Replacing side chains on a minibinder for a glycoside hydrolase

The target was a glycoside hydrolase from Mycolicibacterium agri, possibly a single domain of the full protein.

Target sequence: MQVDTILAARAVSAAFPEILDIGGVRSDPLKWHPHGLAIDVMIPNARSEEGKALGDSVLAYVLANAERFGVVHAIWRQTIYRPDGSKRVMKSRGSDTANHYDHVHVATKGGGYPSEGQTFLR

The site centred on a helix with several exposed alanines, bordered by charged residues, loops and short strands. Facing it was a 66-residue minibinder with three helices.

Starting binder sequence: QTSFARNLNRFANSLLGGDMSLRALRIPQRNLLRLARATPDPDEARVYRQVARRYRRRAERVAAAQ

Here is the predicted structure of the unmutated complex.
Amino acid sequence: MQVDTILAARAVSAAFPEILDIGGVRSDPLKWHPHGLAIDVMIPNARSEEGKALGDSVLAYVLANAERFGVVHAIWRQTIYRPDGSKRVMKSRGSDTANHYDHVHVATKGGGYPSEGQTFLR
Amino acid sequence: QTSFARNLNRFANSLLGGDMSLRALRIPQRNLLRLARATPDPDEARVYRQVARRYRRRAERVAAAQ
């Protein structure tokens, strides 16, 4: 249960009523989901033009609010984005879900460590 | 300029630099205007509207070219 991750999930849900499902804590080889540091924003009809545009809008929203939500990266459509504006196309992992074509993955600092609540402006 | 405004404009610059259909331009415009209405922060609302206007103007140019 990490504060930044909860804040991001609540904000996305309120801002985008089209979003019906936001995944959180789950088993994963990487630390993000098991430690409550990430959400999966499931995009309805993600293969459609509307779904792609919705996912793009969610991505823009969380990156624009990266300081407020403590975002460290987001992944959408095989591309990892960081708050500093950088992005990188990732290697294919072999499926739409593994390549993030059906959800927007958002990773946070967590906020369970009060000293890590410093801003990452600048 | 706030980190919010800088970040939103960076994302918009990246998308608007590409070849976009009229529909691909109008959906983000609508979504940004919805965000502008929802935020209690008037400075954020202004930035959302400014970025939405960039999408609108690009869509007008695409429509005029057809």

The structures described here were predictions, and every outcome was computed from their interfaces rather than measured.

In the starting model, the binder's first helix laid F4, L8 and F11 against target A60, A64 and N65. Its second helix reached from target E49 and E50 across to A15, P17 and E18, while the third offered E44 to target R68. Each variant was built on, and compared with, the best design so far, called the incumbent. All replacements were in the binder.

1. I27H, in the second helix, greatly reduced predicted binding. The isoleucine had rested against target E50 and A53, whereas the histidine variant could not be placed reliably. A polar ring probably made a poor substitute for an aliphatic group beside an alanine methyl and the carbon stem of a glutamate.

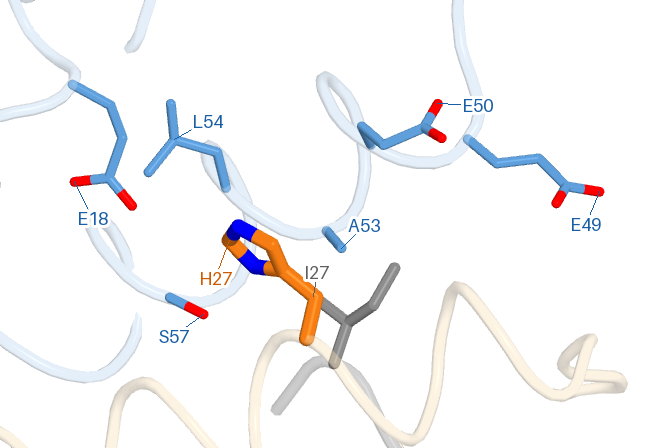
I27H is shown with the old side chain in gray, the new one in orange and target residues, including E50, A53 and L54, in blue. In every panel, a dashed line is a polar contact in that particular model; the text counts only contacts that most of the models share.

2. N7Q + F11Q + Y48W was expected to reduce affinity sharply. Binder N7 had hydrogen-bonded to the backbone of target L63, F11 had covered target A60, and Y48, in the third helix, had only grazed target Y61 and N65. No dependable complex emerged. Losing the hydrophobic cover over the alanine was a plausible cause, but the replacements could not be judged separately.

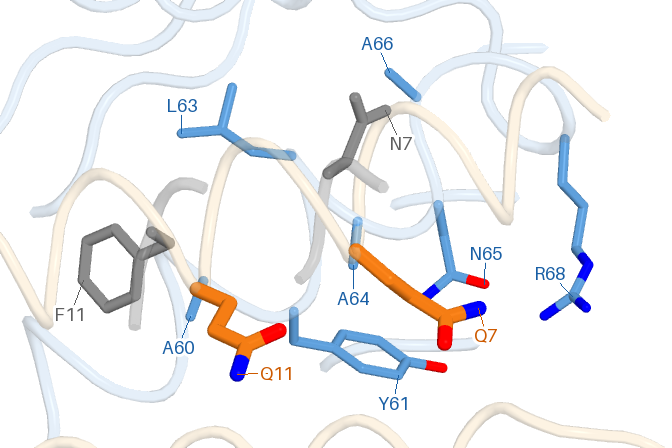
F11Q and N7Q are overlaid on the earlier pose, near target A60, L63 and A64.

3. With I27F, predicted binding was reduced. The model gave no clear arrangement to succeed the isoleucine's packing against target E50 and A53. Since phenylalanine is also hydrophobic, the result suggested that size or shape mattered here as well.

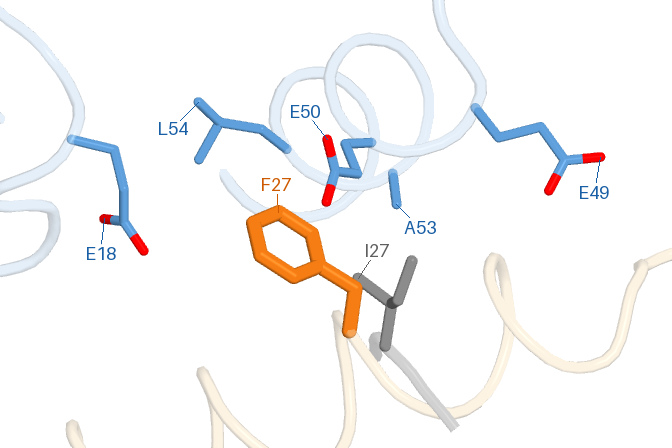
I27F appears beside target E50, A53 and L54.

4. S3T left predicted binding essentially unchanged, and the starting design remained the incumbent. Near the beginning of the first helix, serine's hydrogen bond to target E67 gave way to threonine packing against the same residue. Either the exchange was even or neither contact contributed much.

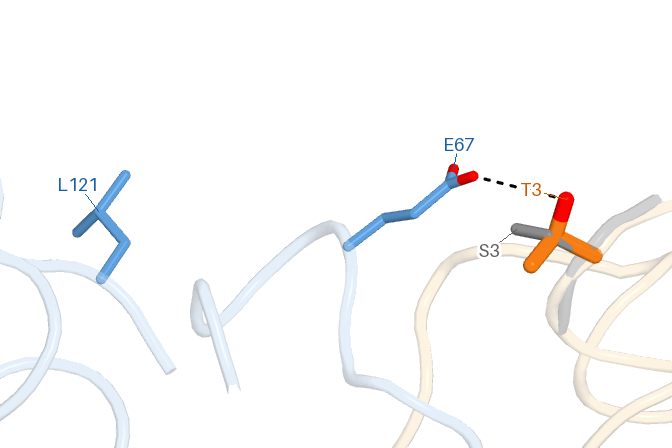
S3T is drawn with target E67 and L121.

5. F4W was expected to reduce affinity. The phenylalanine had lain against target A64 and N65, and with tryptophan the binder's position became uncertain. The larger ring system may have been hard to seat on this stretch of helix.

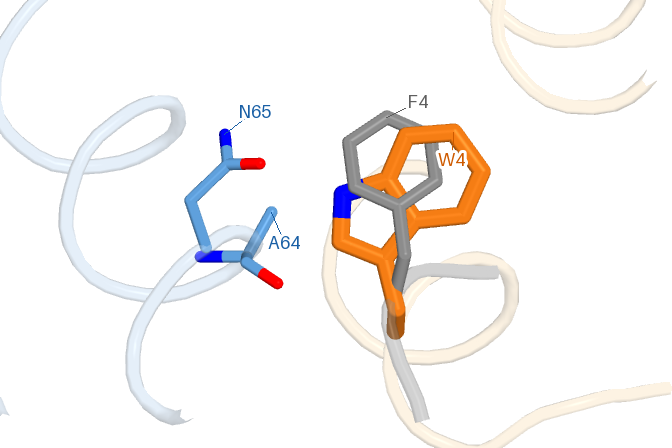
F4W is shown next to target A64 and N65.

6. Predicted binding fell steeply with F4L + R10Q + L35Y. Binder F4 had contacted target A64 and N65, while R10 had hydrogen-bonded to the backbone of target D84 and leaned on G85. In the second helix, L35 had sat against target A15 and Y61. With both helices altered and no trustworthy pose, the loss could not be assigned to one replacement.

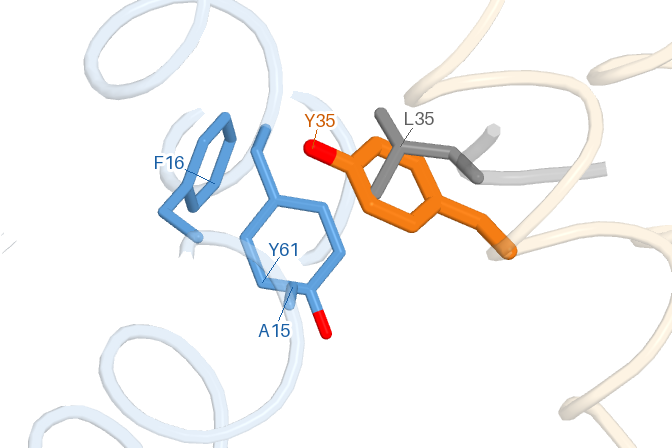
L35Y appears among target A15, F16 and Y61.

7. R34K reduced predicted binding. From the second helix, arginine had lain along target P17 and formed a salt bridge with E18. Lysine preserved the charge but yielded no convincing complex, so arginine's longer reach or its flat, hydrogen-bonding tip may have mattered.

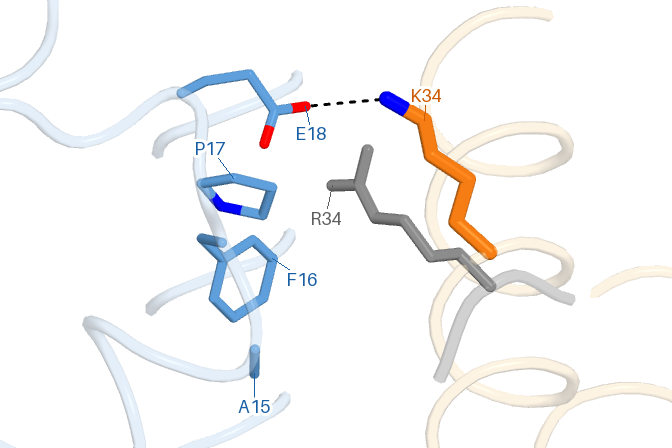
R34K is drawn with target A15, F16, P17 and E18.

8. For L8I, predicted binding was reduced. Leucine had touched target A64, and the variant's placement was unresolved. The two side chains are isomers, but isoleucine branches next to the backbone, which could have spoiled the fit or made the first helix less stable.

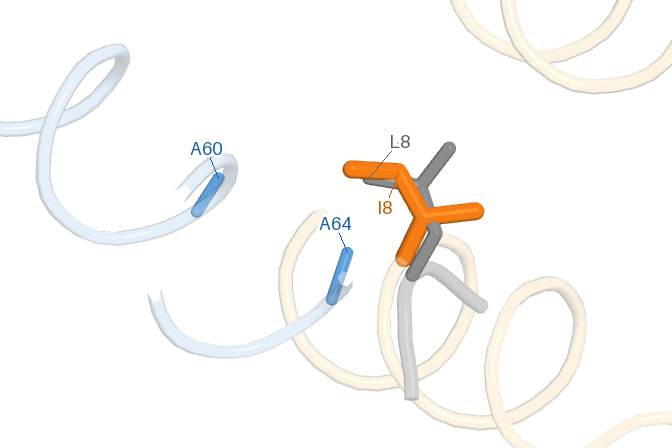
L8I is shown facing target A60 and A64.

9. F4M + N7D + E44Y was expected to reduce affinity. It removed the ring on target A64 and N65, the amide bonded to the target L63 backbone, and the charge paired with target R68. Aspartate normally cannot donate a hydrogen bond as asparagine does, but without a reliable structure any of these changes could have been responsible.

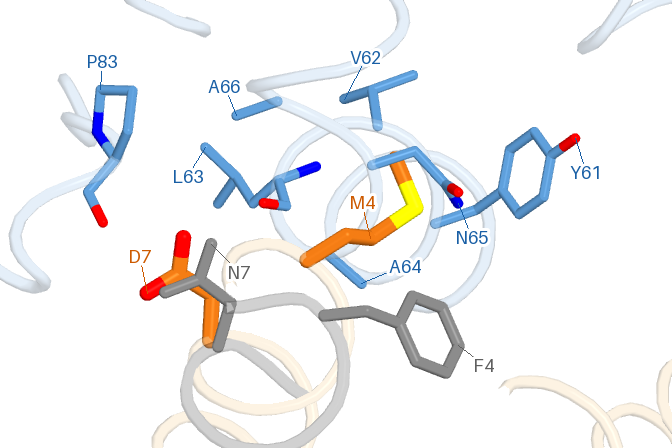
N7D and F4M are superimposed on the earlier pose, beside target L63, A64 and N65.

10. I27N lowered predicted binding, leaving the starting design in place. Isoleucine's contact with target E50 and A53 again had no well-defined successor. Taken with histidine and phenylalanine, this small polar replacement suggested a preference for a compact aliphatic side chain.

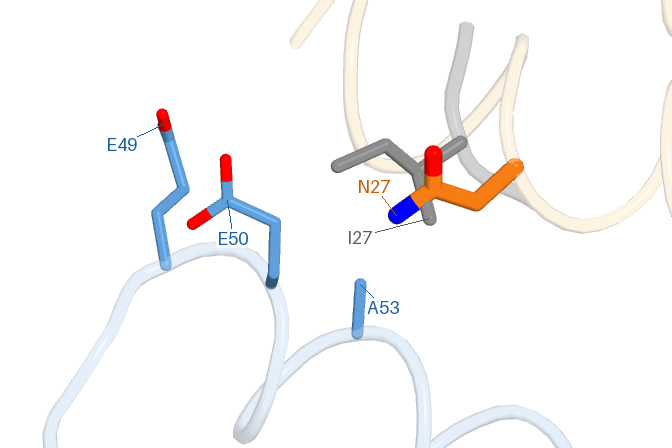
I27N is laid onto the earlier pose near target E49, E50 and A53.

11. Predicted binding was about the same with S3E + N7G + R10M, which was not kept. The hydrogen bonds to target E67 and the L63 and D84 backbones disappeared. Binder E3 found no lasting partner, G7 only brushed target A64, and M10 rested on target D84 and G85. Elsewhere, binder I27 gained contact with target L54, while binder N31 lost its hold on target S57. Those polar contacts seemed dispensable in this combination, though new packing may have compensated.

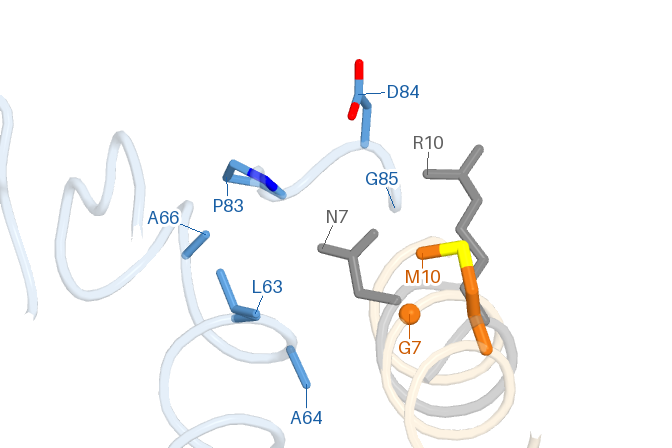
R10M and N7G appear with target L63, A64, D84 and G85.

12. S14R improved predicted binding and became the incumbent. In the first helix, serine had hydrogen-bonded to target K87. Arginine instead packed against that lysine, bringing like charges close, and binder R10 lost its bond to the target D84 backbone. The contacts did not readily explain the gain, although packing between the long side chains may have outweighed their repulsion.

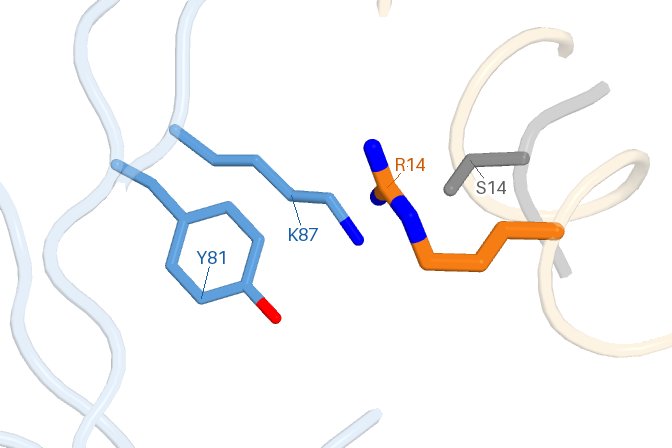
S14R is shown beside target Y81 and K87.

13. R14Q + Q29M + D43R was expected to reduce affinity greatly. It removed the arginine lying against target K87, and no credible pose remained. Binder Q29 and D43, in the second and third helices, had made no consistent target contact. That pointed toward position 14, but effects of the other replacements on the binder's fold or charge could not be excluded.

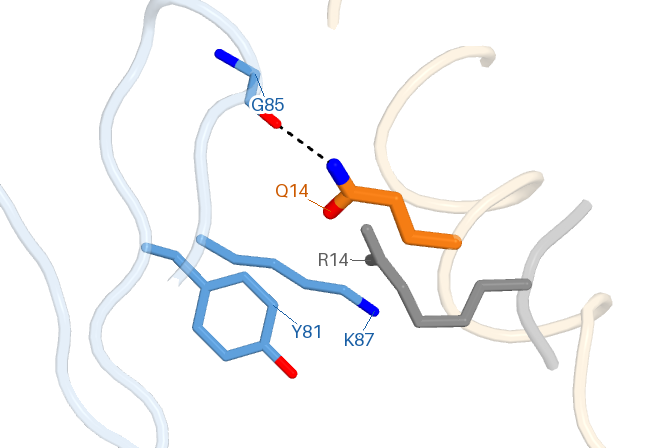
R14Q is drawn with target Y81, G85 and K87.

14. With L15K, predicted binding was greatly improved, and the replacement joined S14R in the incumbent. This first-helix leucine had pressed against target D56, where lysine now formed a salt bridge. Giving the carboxylate a charged partner in place of a hydrophobic neighbour probably drove the gain. Meanwhile, binder R23 shifted its packing from target E50 to E49, binder A24 left target E49, and binder N7 lost a hydrogen bond to the target P83 backbone.

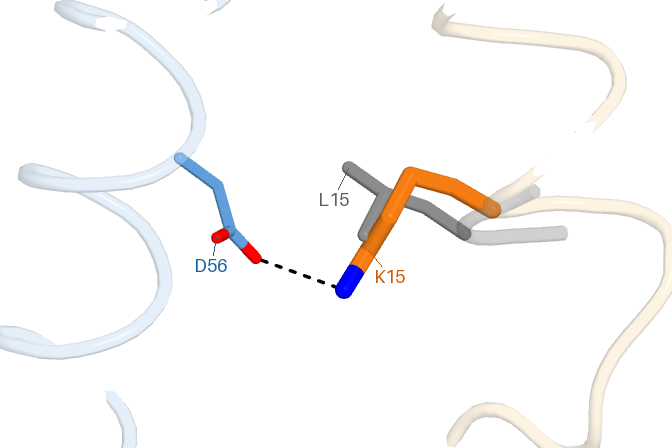
L15K appears opposite target D56.

15. L8N sharply reduced predicted binding. In the incumbent, leucine had covered target A60 and A64, but the variant had no settled position. Alanine methyl groups offer an amide nothing to bond with, and alongside L8I this suggested that both leucine's hydrophobicity and its shape were useful.

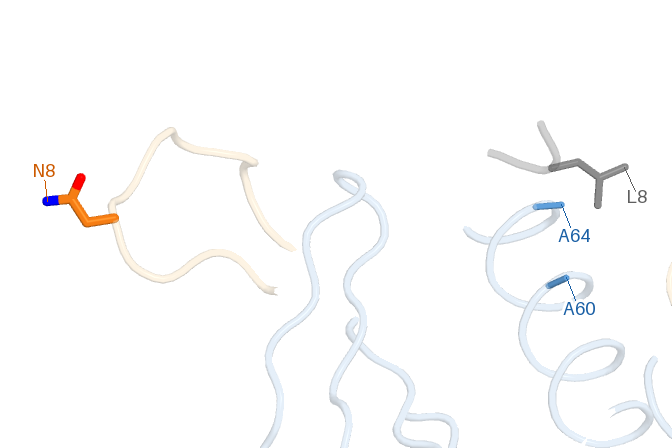
L8N is overlaid on the earlier pose with target A60 and A64.

16. A large reduction in predicted binding followed L22V. This second-helix leucine had no persistent target contact, and the variant could not be positioned with confidence, so contacts offered no explanation. Valine's weaker tendency to form helices may have disturbed the binder itself.

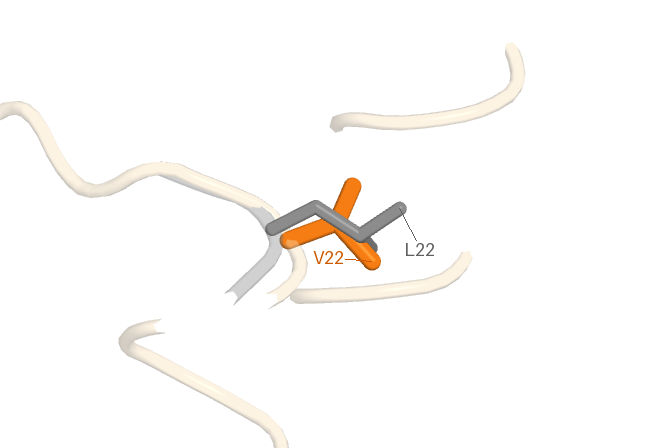
L22V is laid onto the earlier pose, with no target residue near enough to draw.

17. N7I was expected to reduce affinity substantially. Asparagine's hydrogen bond to the target L63 backbone was no longer possible, and the binding arrangement became unclear. Yet glycine had also given up that bond in variant 11, with other replacements and at no net cost. A branched hydrophobic group crowding the target backbone was therefore a likelier problem than the missing bond alone.

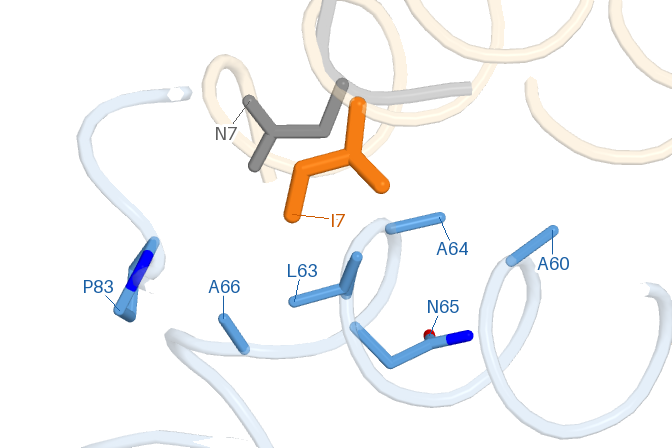
N7I is superimposed on the earlier pose near target L63, A64 and P83.

18. For N7F + N31H + E44I, predicted binding was greatly reduced. Binder N7 had bonded to the target L63 backbone, N31 had bonded to and rested on target S57, and E44 had only skimmed target N65 and R68. Rings may have been too bulky for the asparagines' places, but no firm pose or isolated replacement established that.

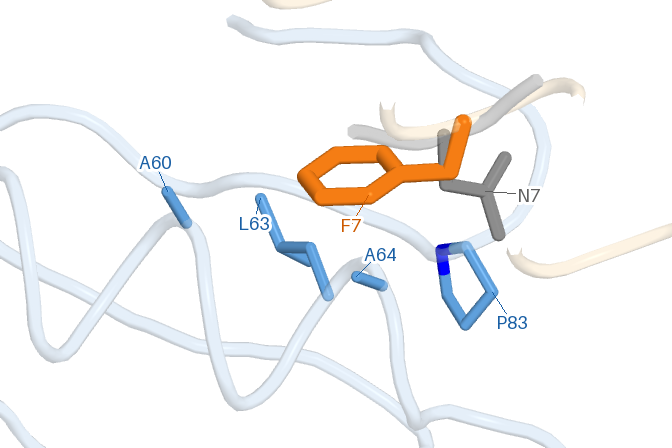
N7F is overlaid on the earlier pose beside target A60, L63, A64 and P83.

19. D19S + P28I + A38L was expected to enhance affinity, and all three were kept. Loop position 19 still had no regular target partner. In the second helix, P28 had scarcely reached target S57, whereas I28 packed against target A53, and L38 reached target A15 where alanine had made no stable contact. Binder N31 and L35 also gained contact with target F16, and binder R34 bonded to the target A15 backbone, although binder R23 stopped packing against target E49. Added hydrophobic cover and removal of a helix-straining proline were plausible contributors, but no replacement could be credited alone.

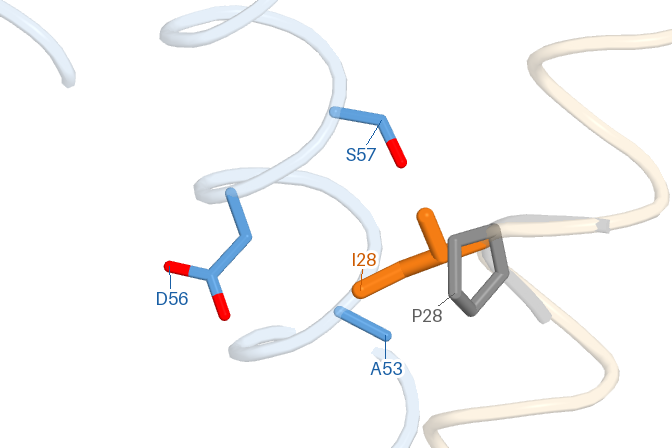
P28I is shown with target A53, D56 and S57.

The best design overall was variant 19, carrying S14R + L15K + D19S + P28I + A38L. Its predicted binding was greatly improved over the start, and its interface was modelled with confidence.

Final binder sequence: QTSFARNLNRFANRKLGGSMSLRALRIIQRNLLRLARLTPDPDEARVYRQVARRYRRRAERVAAAQ

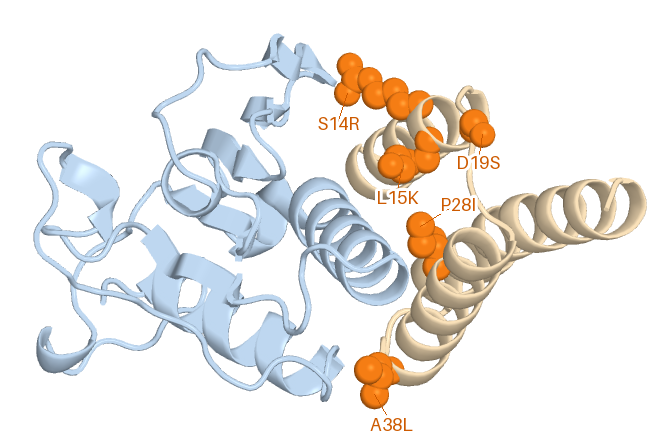
The final complex is shown with the target in pale blue, the binder in pale orange and the side chains that differ from the start as orange spheres.

The predictions favored a binder that covered the target's alanines with closely fitting hydrophobic side chains. In the first helix, F4, L8 and F11 lay over the patch around target A60 and A64. In the second, I27 and I28 met target A53, L35 met target F16 and Y61, and L38 met target A15. Single replacements supported phenylalanine at 4, leucine at 8 and isoleucine at 27, while the other positions were changed only in combination.

Around that core, the predictions favored long, positively charged side chains: above all lysine at 15 for target D56, along with arginine at 34 for target E18. Arginine was also preferred at 14, where it finally lay against target K87 and hydrogen-bonded to the G85 backbone. Compact asparagines at 7 and 31 suited the target L63 backbone and S57, though their bonds did not appear indispensable, and position 3 was tolerant.

The changes to avoid, on these predictions, were rings or polar groups at binder position 27, a larger ring at 4, a polar group at 8 and hydrophobic bulk at 7. Even the conservative L8I, R34K and L22V were disfavored, the last without any steady target contact, which suggested that side-chain shape and the binder's own helices deserved as much care as charge and hydrophobicity.